The target is a DUF1642 domain-containing protein from Listeria.

Target sequence: MKTSEFKQAVEELGYSIGFGGASEPCFSINNRKGTLAFVEVYKVVGIDTTFGRFEQLSDAEKQSLGALLFEYAATPLDEREPERKWYLRDPVISDESFNYLKINRKTGTRTYGEKYDYGDNWQTSYTRAEIEAFTFSTEHLIEDEVSE

Starting minibinder sequence: MRRYYRDRYKGEVVLAQEFPVGKALEFLENFEVDEKLVSKLLEIVENYDEIEGEIEFEISGYKGIVEKGEEDSVYIAVYE

Here is the predicted structure of the unmutated complex.
Amino acid sequence: MKTSEFKQAVEELGYSIGFGGASEPCFSINNRKGTLAFVEVYKVVGIDTTFGRFEQLSDAEKQSLGALLFEYAATPLDEREPERKWYLRDPVISDESFNYLKINRKTGTRTYGEKYDYGDNWQTSYTRAEIEAFTFSTEHLIEDEVSE
Amino acid sequence: MRRYYRDRYKGEVVLAQEFPVGKALEFLENFEVDEKLVSKLLEIVENYDEIEGEIEFEISGYKGIVEKGEEDSVYIAVYE
Repeated sequence: MKTSEFKQAVEELGYSIGFGGASEPCFSINNRKGTLAFVEVYKVVGIDTTFGRFEQLSDAEKQSLGALLFEYAATPLDEREPERKWYLRDPVISDESFNYLKINRKTGTRTYGEKYDYGDNWQTSYTRAEIEAFTFSTEHLIEDEVSE
Repeated sequence: MRRYYRDRYKGEVVLAQEFPVGKALEFLENFEVDEKLVSKLLEIVENYDEIEGEIEFEISGYKGIVEKGEEDSVYIAVYE
């Protein structure tokens, strides 16, 4: 479960979610009466439901929120965020029409062009795993992170 | 396990969350707790631009902190 999907699901249950001020980064989940739970950002199964306001929830409310909290918290940390991608830019060339690495998905042919994805066979952005799997050096290229 | 924000108060956590200021105002307008606590929090958050570091307060047996966050956000911690 992605963090964005988790936040949306919490809000669809009618709760507020935001960062808590814990010594470790966490999400705070609140209803109209206050804090119900914390979920740690960097810990698997880092759930805290020991608040009195959680105990005051109906069994149905405990079940729906509790199931959602556990599903997110049991998600491996590296699966909680969107997969990061990078453009690979030749810093020697200033013309953005010609300075981004493109790889043909069918043939593996490499060329340089613009970073825009036309929906054709030319790949313009790459995951970390794809970059690490290249059989050629990209140490001379600048990694520009793709914005969402 | 209970978390103590700022470690200044050992009471039960009533509220502990960072909000964008607009969402904080919406939350506080519907916050179902002591009216004096709600009024105090609204007064502080409505004057967000005047917050310098943190504001401590005590009202109606609650102890609280409001801190200016990044990018027009506020952190609110209240204990009873």

All structures and binding outcomes described here are computed predictions, not measurements.

## Variant 1: E32->W

The binder substitution E32->W scores below the starting design. In this loop, glutamate packs against target R32 and forms both a salt bridge and a backbone hydrogen bond with it. Tryptophan keeps only the backbone bond. Elsewhere, binder V33 gains contact with target K33, and binder E12 loses its hydrogen bond to target G52. Removing the charge that complements arginine is a likely cost.

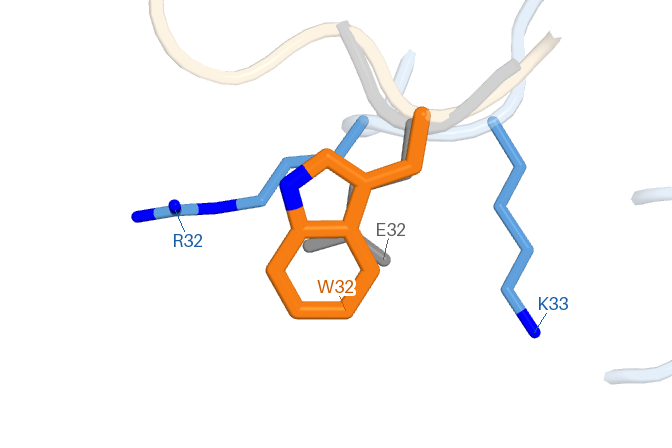
E32->W beside target R32 and K33, with the old side chain in gray, the new one in orange and target residues in blue. Each close-up shows one of several predicted models, with close polar atoms joined by dashes; the discussion ignores those that don't recur across predictions.

## Variant 2: Y5->R and Q17->F

Together, Y5->R and Q17->F score far above the starting design, and this variant becomes the parent on which further substitutions are made. Loop residue Y5 rests against target G21, whereas arginine finds no lasting contact. On strand 1, Q17 hydrogen-bonds to target S16 and N30, while phenylalanine only grazes target F19, G20, S28 and N30. Nearby, binder L15 shifts from target N30 to G34, and binder F19 gains packing against target I17 and G18. The benefit may come from a better-seated strand, but neither substitution can be credited alone.

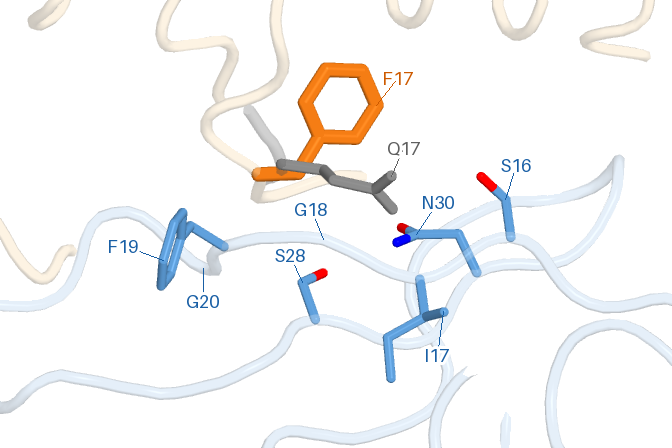
Q17->F with target residues S16 to G20, S28 and N30.

## Variant 3: A16->V

A16->V scores far below the new parent. At this strand 1 position, alanine and valine both make backbone hydrogen bonds to target S28 and T35 and pack against target F38. Binder R6 also gains contact with target F51. The contacts do not explain the drop, though a branched side chain may be too bulky where the backbone lies so close to the target.

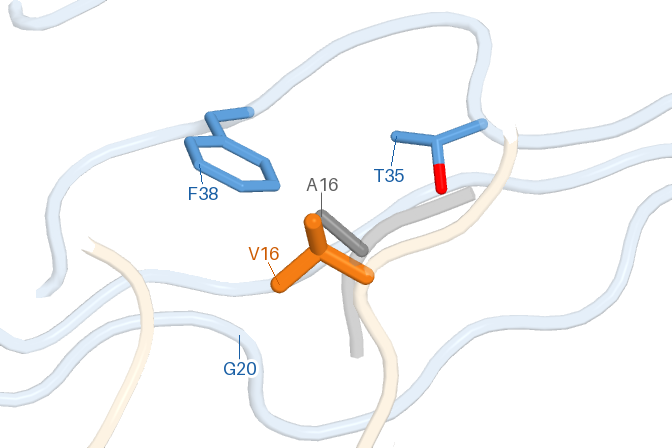
A16->V near target G20, T35 and F38.

## Variant 4: A16->T

With A16->T, the design also scores far below the parent. Threonine preserves alanine's contacts and adds packing against target T35, and binder K23 gains a salt bridge to target E11. Threonine and valine differ in polarity but both branch at the beta carbon, which suggests that size or shape is the problem.

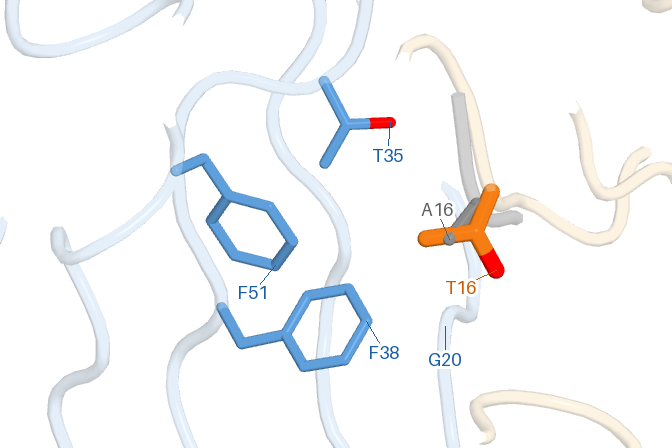
A16->T near target G20, T35, F38 and F51.

## Variant 5: F31->D

The F31->D variant scores far below the parent. This loop phenylalanine lies against target R32 and K33, whereas aspartate only brushes R32. Binder F27 also loses contact with target N31, while binder N30 gains a backbone hydrogen bond to target R32. Although both target side chains are positive, their long aliphatic stems appear to suit a broad ring here better than a short acid.

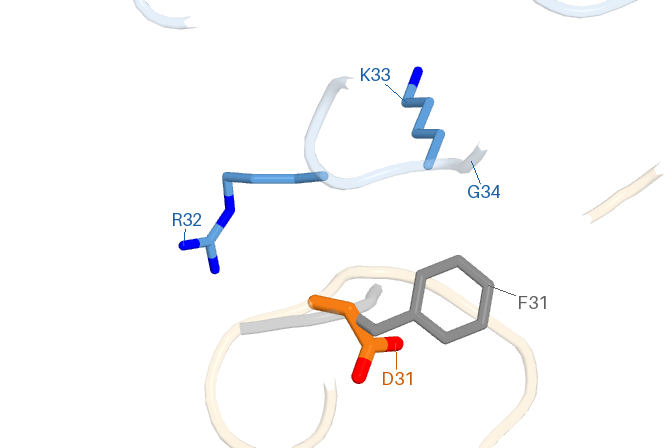
F31->D beside target R32, K33 and G34.

## Variant 6: G11->S

G11->S scores below the parent. The loop glycine has no persistent target contact, and serine makes only marginal contact with target T50 and G52. Binder K10 gains a salt bridge to target D48 and packing against F51, and binder F17 settles against target N30. These additions leave the decline unexplained; the loop may need glycine's backbone freedom.

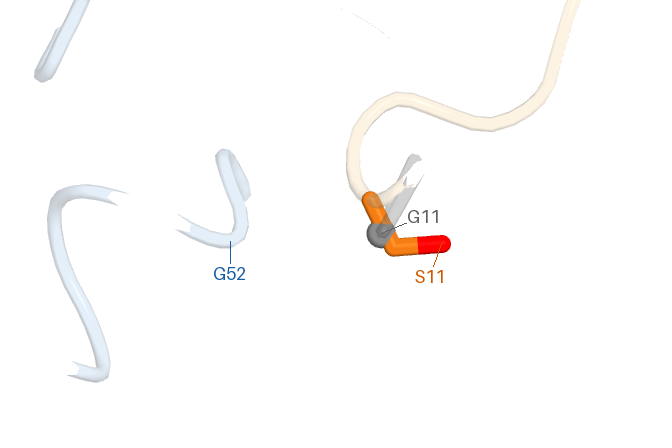
G11->S near target G52.

## Variant 7: V33->W

V33->W puts the design far below the parent. Valine in this loop packs against target K33, but tryptophan lies against target R53 instead, and binder V14 loses its own contact with R53. The large indole seems to give up a suitable partner and intrude on another part of the interface.

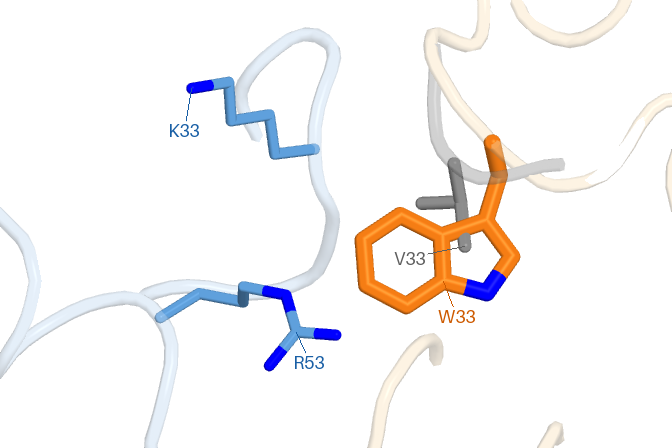
V33->W with target K33 and R53.

## Variant 8: V14->Q and E18->M

The combination of V14->Q and E18->M scores far below the parent, and no reliable binding arrangement is predicted. In the parent, these strand 1 residues form backbone hydrogen bonds with target T35 and F19, respectively, and V14 also packs against target R53. Valine favors an extended backbone, so its loss could loosen the strand pairing, but this variant cannot separate the two substitutions.

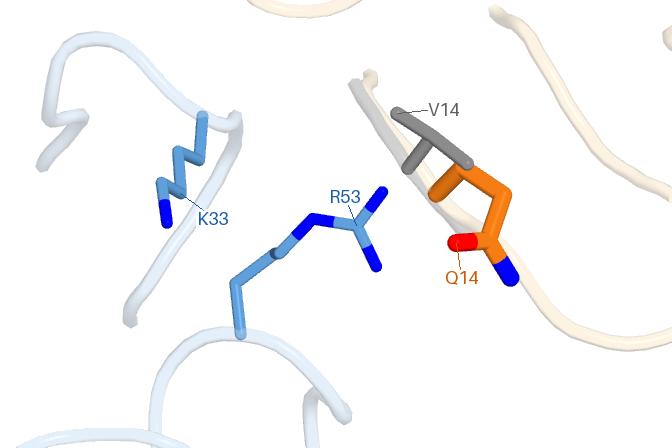
V14->Q near target K33 and R53, with the variant overlaid on the parent's pose.

## Variant 9: K10->R

K10->R scores below the parent. Neither lysine nor arginine holds a stable target contact from this loop position, and the positive charge is unchanged. The contacts offer no explanation for the result.

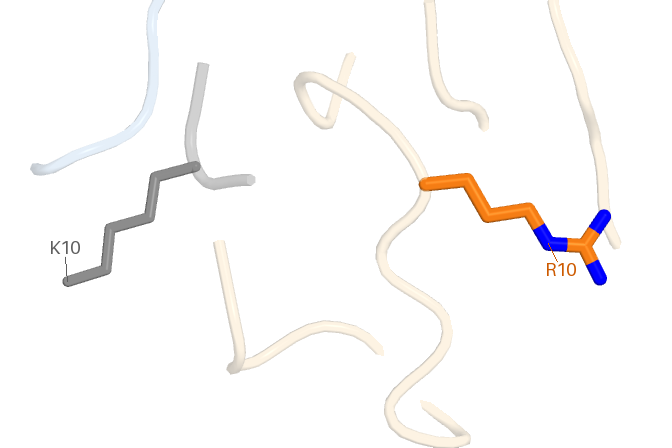
K10->R with the parent overlaid on the variant's pose and no target residue close enough to draw.

## Variant 10: Y4->W and R6->M

Combining Y4->W with R6->M gives a variant that scores below the parent. In the binder's N-terminal loop, Y4 forms a backbone hydrogen bond with target G21 and packs against A22 and F38. Tryptophan lies against G21 and A22 but lacks the bond and the F38 contact. Methionine removes the salt bridge from R6 to target D48 and only skims G21. Binder K10 takes over that bridge and contacts target F51, apparently without making up the difference. Either substitution could be responsible.

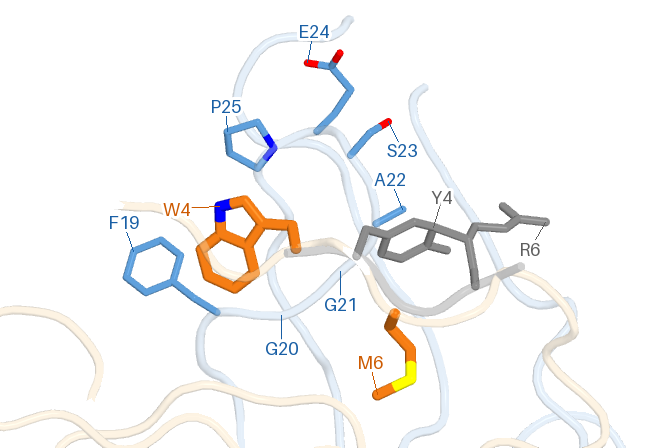
Y4->W and R6->M beside target residues F19 to P25.

## Variant 11: E18->M

On its own, E18->M scores below the parent. Methionine keeps the backbone hydrogen bond to target F19 and adds packing against it, while binder V14 loses contact with target R53. These changes give no clear cause. The decline is milder than in variant 8, suggesting that V14->Q contributes to the larger loss there.

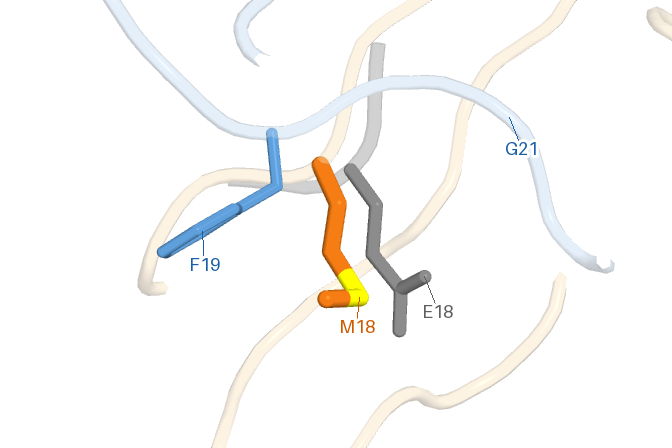
E18->M beside target F19 and G21.

## Variant 12: K10->V and V14->Q

K10->V with V14->Q scores far below the parent, and the binder cannot be placed on the target with confidence. In the parent, K10 has no lasting contact, whereas V14 pairs with the backbone of target T35 and rests against R53. Both variants containing V14->Q lose a well-defined pose, which points to a need for the compact, strand-favoring valine, although that substitution is not tested alone.

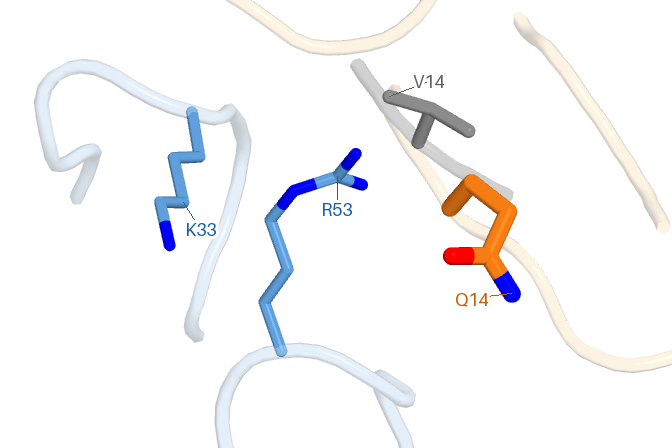
V14->Q with target K33 and R53.

## Variant 13: E80->W

The E80->W variant scores far below the parent and yields no dependable model of the complex. E80, at the end of strand 4, forms a salt bridge with target R53 in the parent. A bulky, neutral ring cannot reproduce that charge pair, which may help orient the binder.

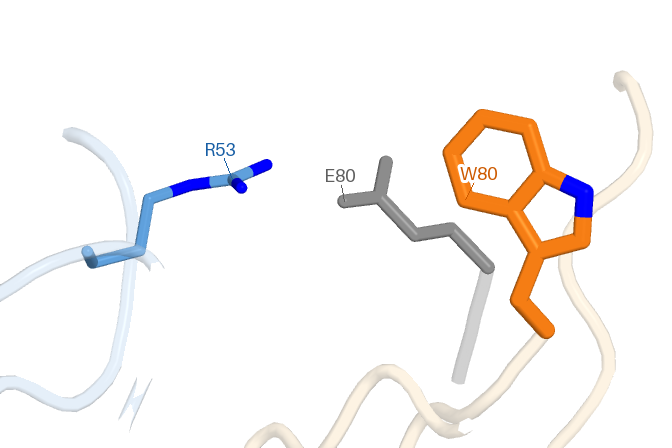
E80->W near target R53, with the variant overlaid on the parent's pose.

## Variant 14: R2->M

R2->M scores far below the parent, leaving the binder's position uncertain. In the parent, R2 lies in the N-terminal loop against target G21, A22 and S23. Methionine is also long and flexible but lacks arginine's charge and hydrogen-bond donors. That polar end may matter, though the parent's packing alone does not explain so large a loss.

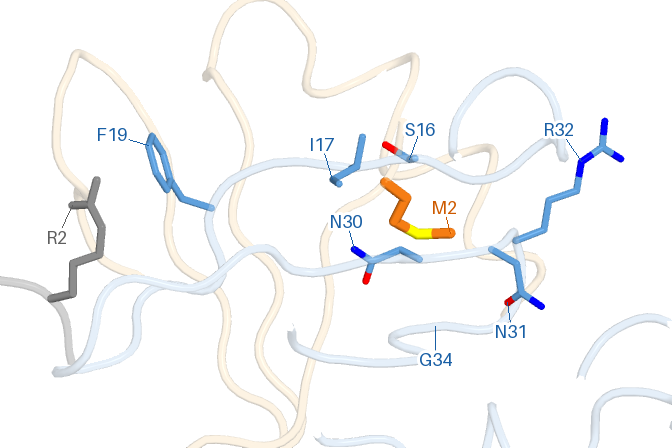
R2->M overlaid on the parent's pose, with target residues including S16, F19, N30 and R32.

## Variant 15: R3->K and E80->L

Together, R3->K and E80->L score far below the parent, with no trustworthy pose. Loop residue R3 only grazes target G21 and A22 in the parent, and lysine conserves its charge. Leucine removes the acid that pairs with target R53. The similar result for E80->W makes the lost salt bridge a plausible cause, but an effect of R3->K cannot be excluded.

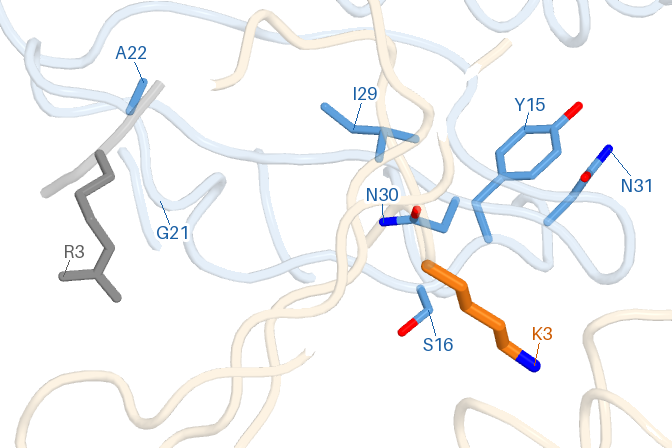
R3->K overlaid on the parent's pose, with target residues including S16, G21, A22 and N30.

## Variant 16: E32->Q

E32->Q scores below the parent. Glutamine has nearly the same shape as glutamate and retains both the backbone hydrogen bond and the packing with target R32, losing only the salt bridge. Taken with E32->W, this supports the inference that the negative charge itself is useful here.

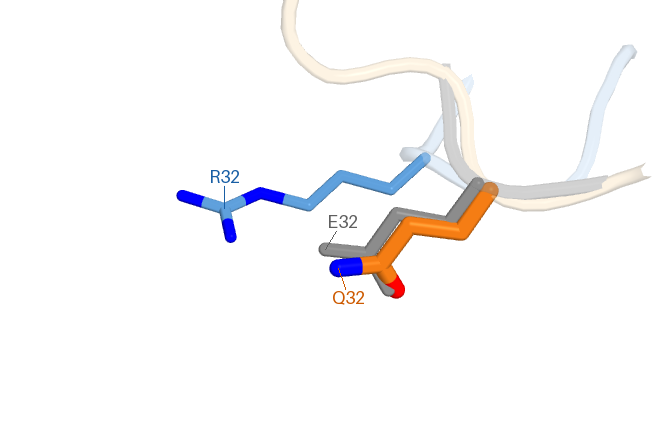
E32->Q beside target R32.

## Variant 17: N30->W

The N30->W variant scores about level with the parent and is not carried forward. On helix 1, asparagine makes only slight contact with target R32. Tryptophan spreads across target Y15, S16, N31 and R32 and adds a backbone hydrogen bond to R32, while binder F27 loses contact with target N31. That loss may offset the gains, and the wider contact brings no clear improvement in predicted binding.

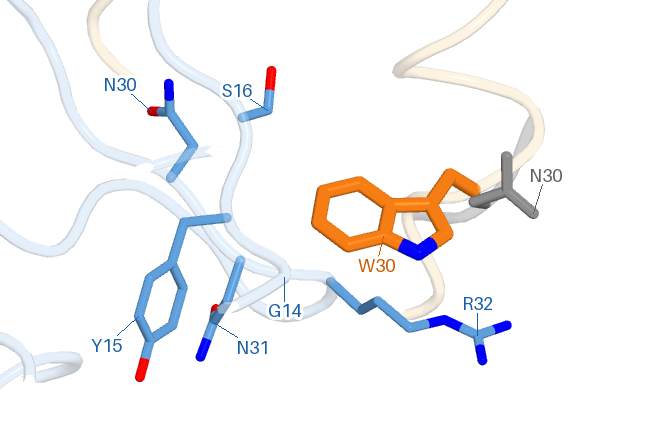
N30->W with target residues G14 to S16 and N30 to R32.

## Variant 18: F19->Y

F19->Y scores above the parent and is retained. On strand 1, tyrosine preserves phenylalanine's packing against target I17 and G18, extends it to S16, and hydrogen-bonds to target S16 and N30. Binder K23 gains a salt bridge to target E11, while binder V14 and F31 lose contact with target R53 and R32, respectively. The added hydroxyl probably helps by engaging the polar residues that Q17 bonds to in the starting design, without sacrificing the ring.

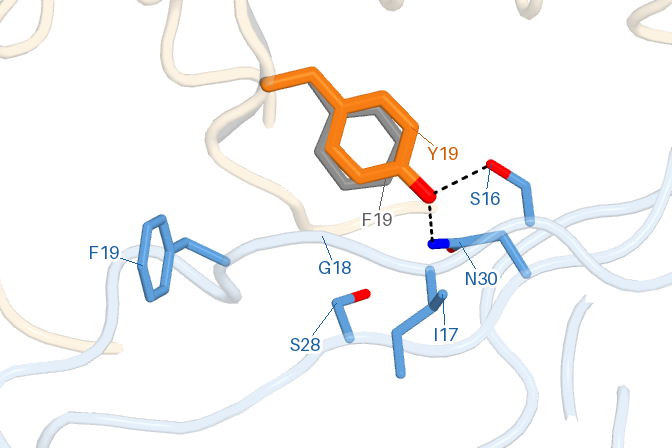
F19->Y with target residues S16 to F19, S28 and N30.

## Final design

The best design carries Y5->R, Q17->F and F19->Y. It scores far above the starting design, and its interface is predicted with confidence.

Final sequence: MRRYRRDRYKGEVVLAFEYPVGKALEFLENFEVDEKLVSKLLEIVENYDEIEGEIEFEISGYKGIVEKGEEDSVYIAVYE

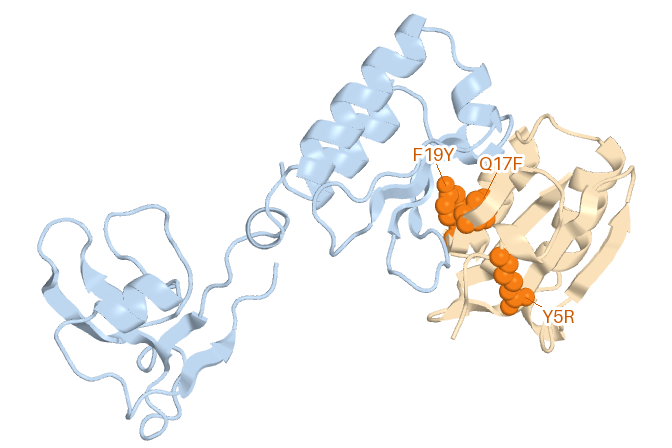
The final complex, with the target in pale blue, the binder in pale orange and side chains that differ from the start as orange spheres.

## What the predictions favor

The predictions favor a binder whose strand 1 lies closely along the target, with backbone hydrogen bonds from V14, A16 and E18 to target T35, S28 and F19. Position 16 does best as a small alanine, position 18 prefers glutamate to methionine, and position 14 probably needs a compact, strand-forming residue such as valine. At position 19, tyrosine combines ring packing with hydrogen bonds to target S16 and N30. Binder R5 and F17 are favored as a pair, although neither is a main contact in the final complex.

Around this strand, the predictions favor acids at binder positions 32 and 80, opposite target R32 and R53, and nonpolar packing from binder F31 and V33 against target K33. Binder Y4, V13 and F27 supply further packing, and the loops do best retaining R2, K10, G11 and the Y4 and R6 pair.

The changes to avoid are beta-branched side chains at 16, a short acid at 31, a bulky ring at 33 and loss of negative charge at 32 or 80. Extra contact alone is a poor guide, and no variant that introduces tryptophan improves predicted binding.